Designing a nanobody against a HicA-like toxin, one candidate at a time

The target is a HicA-like toxin from Pipefishvirus, possibly one domain of it. The binder is a nanobody, numbered sequentially along its chain.

Target sequence: MSRRRGMSKECQDLIAMAENAGATVEKSKRNGHYKVYVEGRMIAVIASSASDWRSVKNTIANLRRGGLDI
Starting nanobody sequence: QVQLVESGGGLVQAGGSLRLSCAASGSTSSIAAMGWYRQAPGKQRELVAAIIKDIIIMYADSVKGRFTLSRDNAKNTVYLQMNSLKPEDTAVYYCNVFDFTDYWGQGTQVTVSS

Predicted starting complex, target first:
Amino acid sequence: MSRRRGMSKECQDLIAMAENAGATVEKSKRNGHYKVYVEGRMIAVIASSASDWRSVKNTIANLRRGGLDI
Amino acid sequence: QVQLVESGGGLVQAGGSLRLSCAASGSTSSIAAMGWYRQAPGKQRELVAAIIKDIIIMYADSVKGRFTLSRDNAKNTVYLQMNSLKPEDTAVYYCNVFDFTDYWGQGTQVTVSS
């Protein structure tokens, strides 16, 4: 998945990870956040500027709690 | 439970290199991230480098360009190649594994003399 303009590399990688594991990812029109869904249920939100290790760890934990095999 | 075996620490002159290894065993299928933290006397433990599922690699700003993290997935082992070492890199280095909680190695001393 190629890097999108205005998005951190970490955000791009998290989105790709979620999609490869079977999630649907939708960009919020109101802000720079990405909503991650599994079977219609939102399991995580990824900020487009996410780049610090704590944010990345928390996102991974939320994706796993939401049922993704990552 | 995850068991961590660290190796490769020691004493080295400034400008030198060391390579740390950490092998994970046990219940390793749920590991999301592996990496290294360090703690110098009187300081908080800080992230050095971490890798998530071979996709996301992150480094502390202070080590970028000098340290390289790599992973051997078949062995559940991460390596930290530390080049251009400085006295400021002196610390106990801890292997870390994350699945929903952090597991820590015993730590290995790295000492960089001027």

The structures here are computed, and so are the verdicts: each candidate is ranked by its predicted interface, not by a measured affinity.

The site is mostly helical. Target residues L14, M17, W53, V56, I60 and A61 offer greasy surface, E10 and D13 add negative charge, and K57, R64 and R65 add positive charge. In the starting model, nanobody CDR2 covers W53 and the D13/M17 area, CDR3 lies near K57, R64 and R65, and CDR1 reaches R64 and W53. Each candidate below changes the reference, meaning the best design so far.

1. Q: What does I to V at position 55, in the nanobody's CDR2, do? A: It is predicted to leave the complex about as stable as before, so the reference stays. I55 rests against target residues D13 and M17, and V55 touches the same pair. Valine is only slightly smaller and just as greasy, which probably explains the small effect.

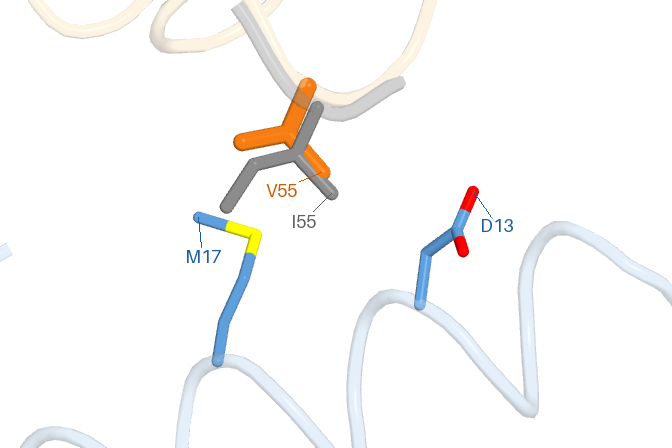
I to V at position 55 near target residues D13 and M17, with the old side chain gray, the new one orange and the target blue. Throughout, dashed lines are the polar contacts of just the one model drawn; only those that persist from model to model count as bonds in the text.

2. Q: What if S becomes Y at position 29 in CDR1 and D becomes T at position 99 in CDR3? A: The pair is predicted to stabilize the complex, and both changes carry forward. S29 has no steady contact, while Y29 just reaches target R64. D99 only grazes R64, whereas T99 makes a hydrogen bond to it through its backbone. The new contacts plausibly help, but the two changes' shares can't be separated.

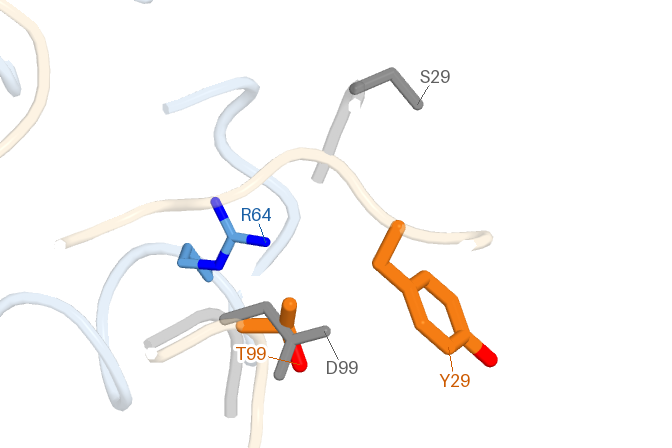
D to T at position 99 and S to Y at position 29, near target residue R64.

3. Q: How does the reference take I to M at position 56 and I to G at position 57, both in CDR2, with F to L at position 100 in CDR3? A: Together they are predicted to destabilize the complex, and none is kept. M56 gives up target M17 but picks up E10 and V56. Position 57 has no steady contact either way. L100 keeps R64 and trades R65 for A61. These mixed contacts don't single out a culprit.

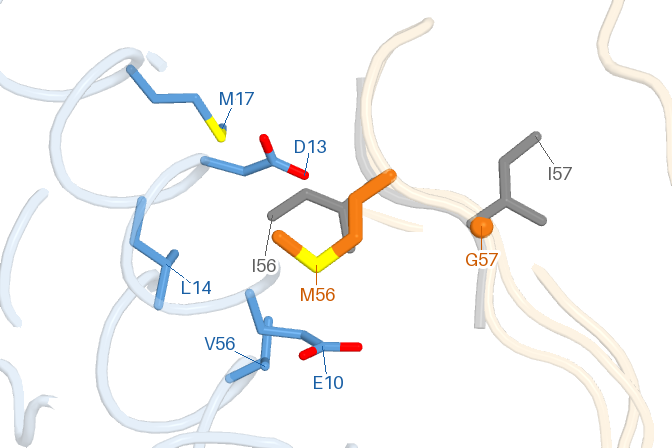
I to M at position 56 and I to G at position 57, near target residues E10, D13, L14, M17 and V56.

4. Q: What follows from I to G at position 55 and M to K at position 58, both in CDR2, plus T to D at position 99 in CDR3? A: A large predicted destabilization, and the reference stands. The model no longer places this nanobody with confidence, so its new contacts can't be read. In the reference, I55 touches D13 and M17, M58 covers W53 and its neighbors, and T99 bonds to R64. Glycine has no side chain to fill I55's place, which may contribute, but three changes came together.

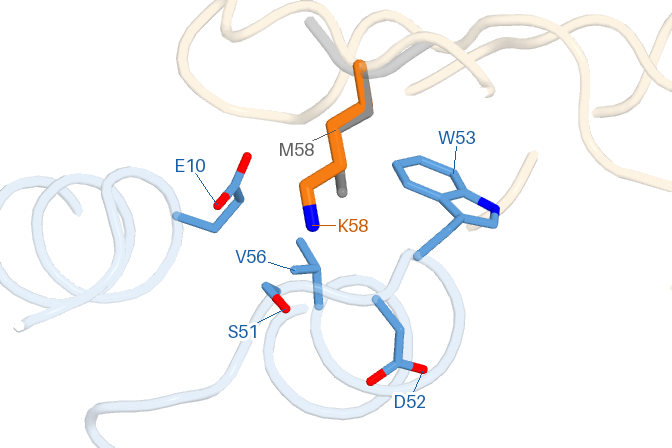
M to K at position 58, laid onto the earlier design's pose, near target residues E10, S51, D52, W53 and V56.

5. Q: What about A to V at position 32 in CDR1 with I to L at position 56 in CDR2? A: This candidate is predicted to destabilize the complex strongly, so it is set aside. A32 lies against target R64, and I56 against D13, L14 and M17. Both replacements are greasy and similar in size to what they replace, yet no dependable pose emerges. The reference's contacts don't explain so large a drop.

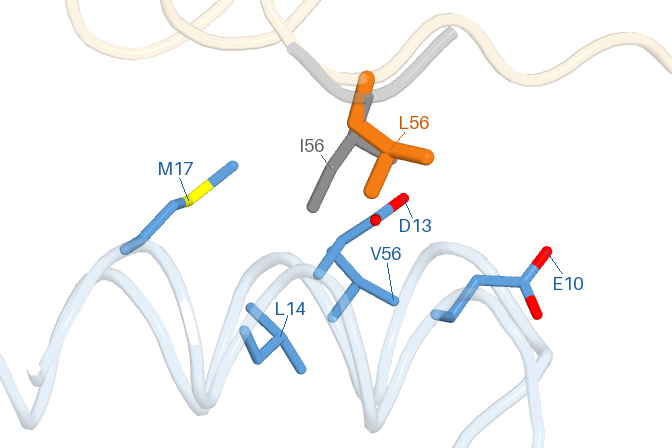
I to L at position 56, near target residues E10, D13, L14, M17 and V56.

6. Q: What do A to I at position 32 in CDR1, I to M at position 56 and M to K at position 58, the last two in CDR2, do together? A: They are predicted to stabilize the complex by a wide margin, and all three carry forward. I32 spreads over target K57, I60, A61 and R64, where A32 met only R64. M56 moves to W53 and V56, and K58 keeps W53 alone. Elsewhere, A33, Y37 and A50 let go of W53, while S30 gains a side-chain hydrogen bond to the backbone of I70. The larger greasy side chain at 32 may help, but the binding mode has shifted and no single change can claim the gain.

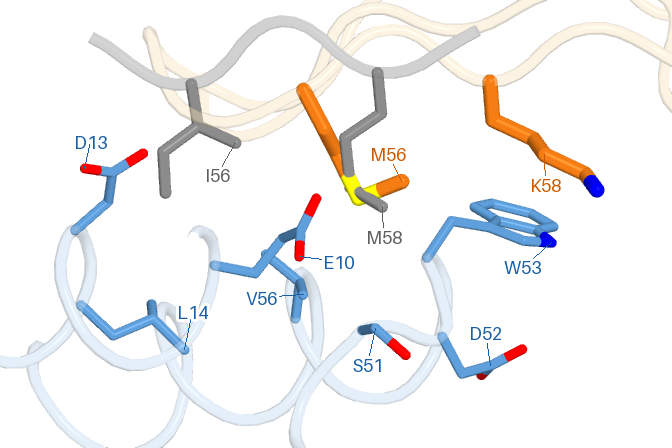
I to M at position 56 and M to K at position 58, near target residues E10, D13, L14, S51, D52, W53 and V56.

7. Q: Next come I to D at position 31 in CDR1, I to M at position 55 in CDR2 and F to Y at position 100 in CDR3. What happens? A: The trio is predicted to destabilize the complex, and the reference is unchanged. D31 grazes R64 much as I31 does. M55 keeps most of I55's broad greasy contact but loses I60, and Y100 still lies on R64 and R65. Y29 also loses R64. The poorer fit at 55 may matter, though the changes aren't separated.

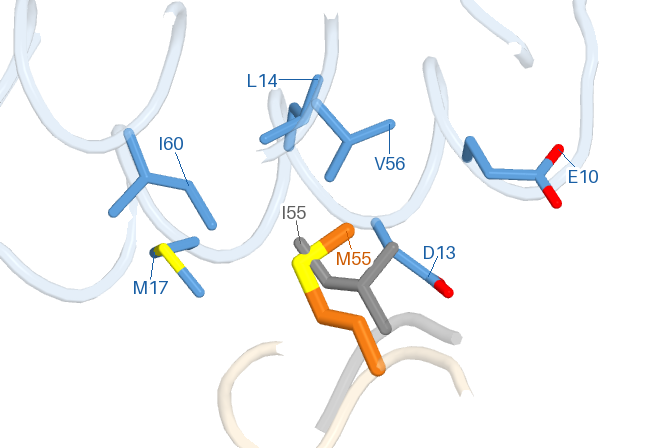
I to M at position 55, near target residues E10, D13, L14, M17, V56 and I60.

8. Q: Can CDR2 take I to K at position 52 and K to W at position 53? A: The predicted destabilization is large, and neither change is kept. I52 sits on target W53. K53 rests on M17 and I60 and makes a side-chain hydrogen bond to the backbone of I70, despite having R64's like charge nearby. Tryptophan can't replace lysine's charged amine, so that bond is probably lost, but the candidate has no trustworthy pose to confirm it.

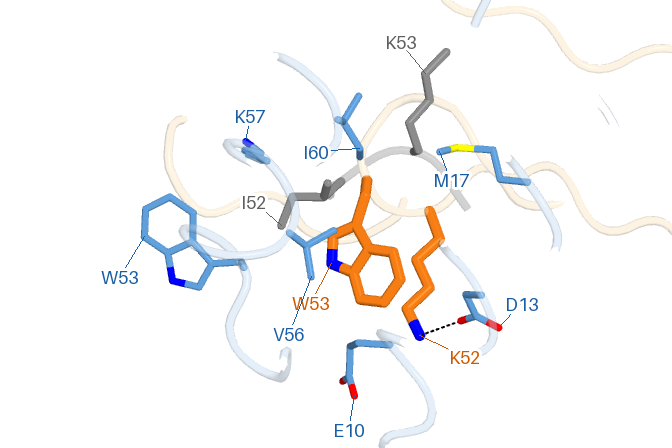
K to W at position 53 and I to K at position 52, near target residues E10, D13, M17, W53, V56, K57 and I60.

9. Q: How much does the ring matter if F becomes L at position 98, in CDR3? A: A lot, it seems: this single change is predicted to destabilize the complex severely, and F98 stays. F98 lies across target K57 and A61, while L98 only brushes K57. Contacts from Y29, I32 and I55 thin out too. The likely reason is that leucine lacks the broad, flat ring that covers this spot.

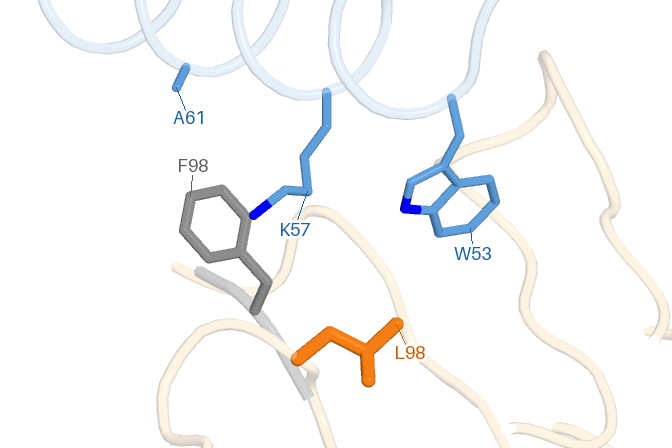
F to L at position 98, near target residues W53, K57 and A61.

10. Q: What do I to L at position 32 in CDR1 and K to I at position 53 in CDR2 do? A: They are predicted to destabilize the complex greatly, and the reference holds. L32 keeps I60, A61 and R64 but drops K57. I53 merely grazes M17, without K53's contact to I60 or its hydrogen bond to I70. D102 gains a salt bridge with K57, yet T99 loses its bond to R64. Isoleucine cannot make lysine's side-chain hydrogen bond, a plausible part of the cost, though L32 may share it.

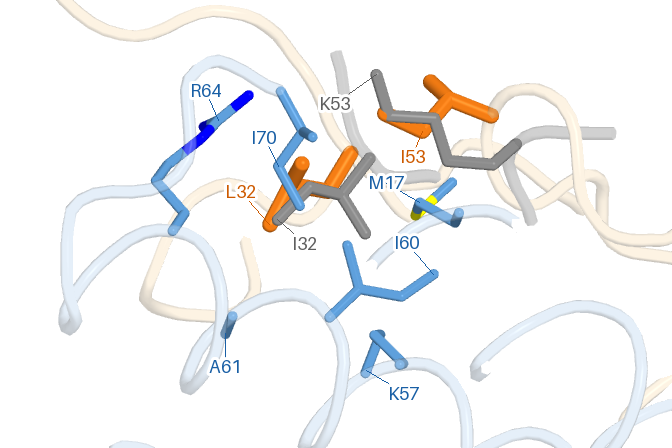
I to L at position 32 and K to I at position 53, near target residues M17, K57, I60, A61, R64 and I70.

11. Q: Does lengthening an acid, D to E at position 54 in CDR2, matter? A: Hardly: the complex is predicted to be about equally stable, and D54 remains. Neither side chain has a steady contact with the target, and the charge is the same, so a neutral result is unsurprising.

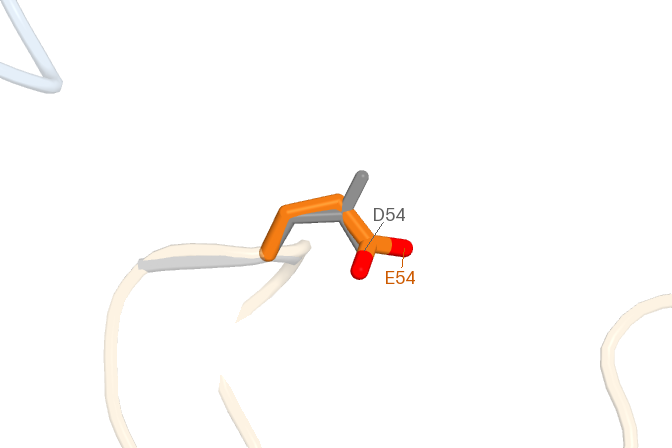
D to E at position 54, with no target residue close enough to be drawn.

12. Q: What if F becomes Y at position 98, in CDR3? A: Predicted stability is essentially unchanged, so F98 stays in the reference. Y98 lies on the same target residues, K57 and A61. The aromatic ring is preserved, and the added hydroxyl appears to be tolerated without bringing a new contact.

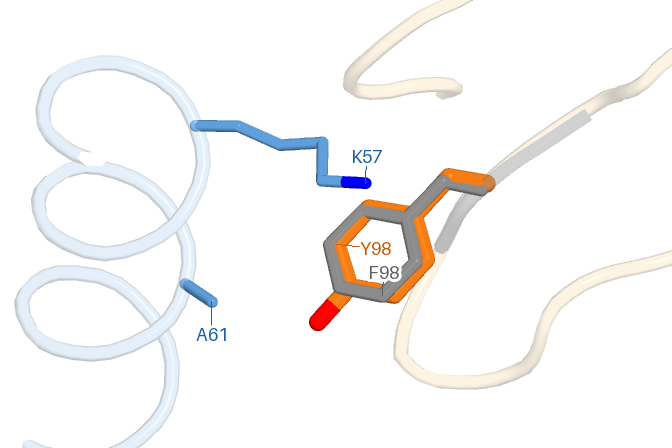
F to Y at position 98, near target residues K57 and A61.

13. Q: And F to D at the same position 98, facing a lysine? A: This is predicted to destabilize the complex, and F98 is retained. D98 does form a salt bridge with target K57, but it loses A61, and S30 loses its hydrogen bonds to R64 and I70. The new charge pairing probably doesn't repay the lost greasy, aromatic surface.

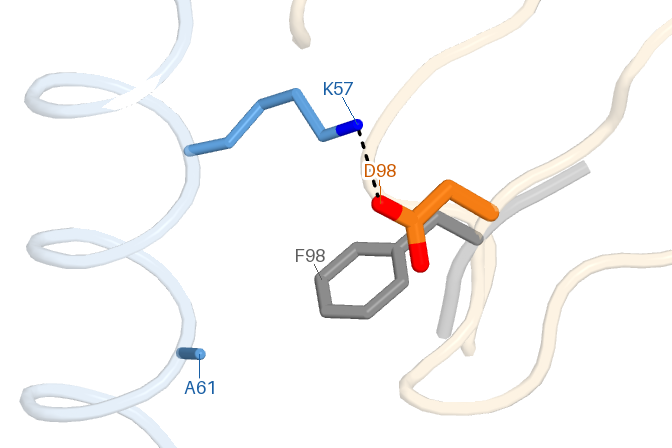
F to D at position 98, near target residues K57 and A61.

14. Q: What does removing a side chain do, with D to G at position 102 in CDR3? A: It is predicted to destabilize the complex heavily, so D102 stays. D102 only skims target K57, and G102 has no steady contact. Y29 and S30 also lose contacts, with R64 and I70. Losing a negative charge near a lysine may hurt, but so slight a contact doesn't fully explain the size of the drop.

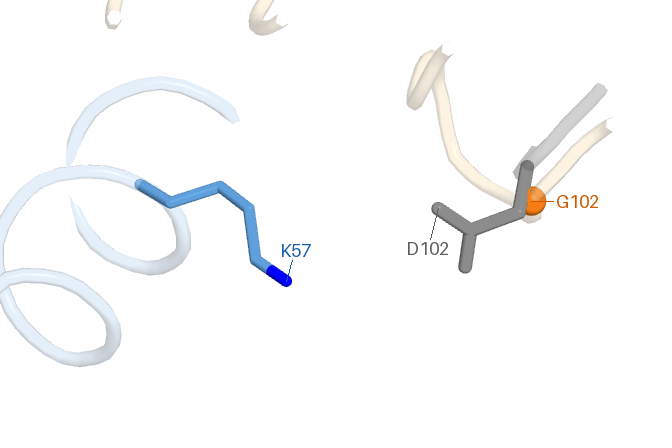
D to G at position 102, near target residue K57.

15. Q: How does F to L at position 100, in CDR3, fare alone? A: It is predicted to stabilize the complex, and L100 joins the reference. F100 lies on target R64 and R65, and L100 keeps both while adding A61, though I32 drops K57. A compact greasy side chain probably suits the small A61 surface.

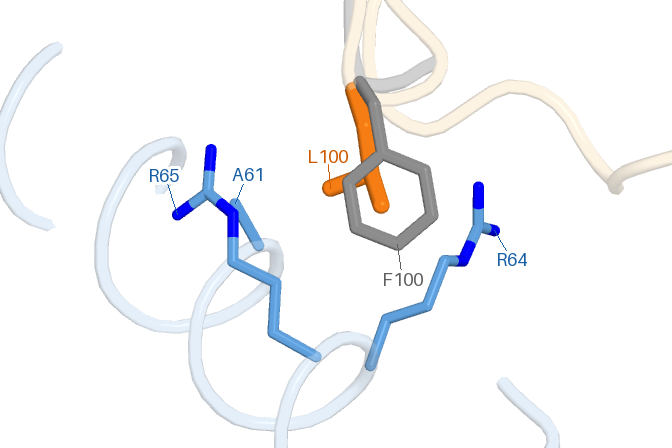
F to L at position 100, near target residues A61, R64 and R65.

16. Q: What do K to Y at position 58 in CDR2 and D to L at position 102 in CDR3 do? A: They are predicted to destabilize the complex strongly, and neither is adopted. Y58 still covers target W53, and L102 still skims K57, while I55 loses I60. L102 gives up the negative charge near K57, a possible cost, but the pair isn't separated and the contacts change little.

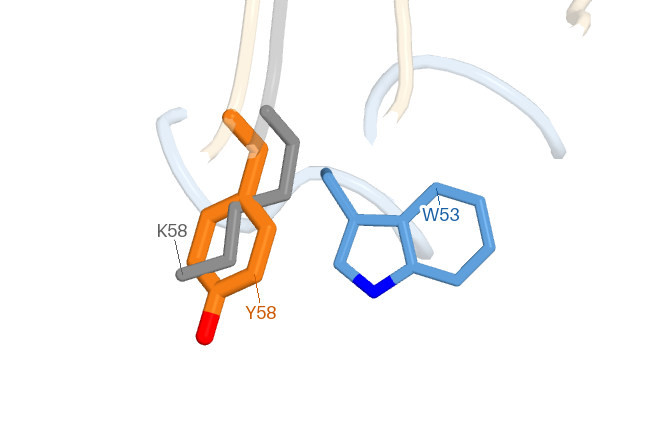
K to Y at position 58, near target residue W53.

The best design is therefore the reference with L100. It carries Y29, I32, M56, K58, T99 and L100, and is predicted to be far more stable in complex than the start.

Final nanobody sequence: QVQLVESGGGLVQAGGSLRLSCAASGSTYSIIAMGWYRQAPGKQRELVAAIIKDIMIKYADSVKGRFTLSRDNAKNTVYLQMNSLKPEDTAVYYCNVFTLTDYWGQGTQVTVSS

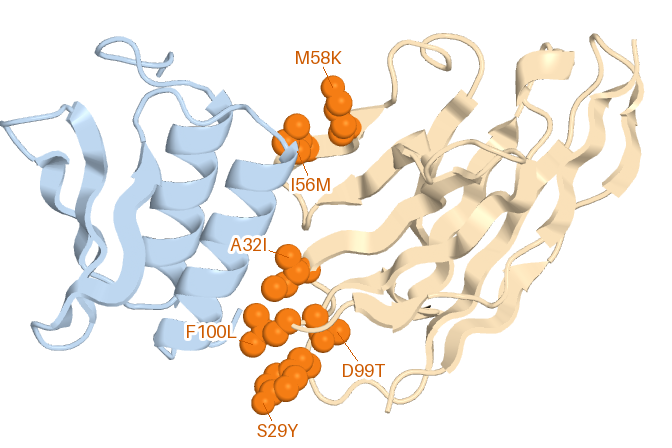
The whole final complex, with the target pale blue, the nanobody pale orange and the side chains that differ from the start as orange spheres.

What does this target want from a binder? The predictions favor a greasy core with a few well-placed polar contacts. Position 98 needs an aromatic ring over K57 and A61: F and Y rank alike, while L and D lose. Position 100 favors leucine against A61, R64 and R65 in the final binding mode. Position 55 suits a branched greasy side chain, I or V, over the E10 to M17 helix; the candidates with G or M there do worse, but in company with other changes.

Isoleucine at 32 and methionine at 56 work together with K58, covering I60, A61, W53 and V56, though their separate worth is unknown. Lysine at 53 looks worth keeping for its bond to the backbone of I70, and so does the acid at 102 near K57. Around R64, S30 and T99 supply hydrogen bonds.

The predictions advise against shrinking or charging position 98 and against removing the acid at 102. They also advise caution with bundled CDR2 changes, where even modest swaps can coincide with the loss of a confident pose.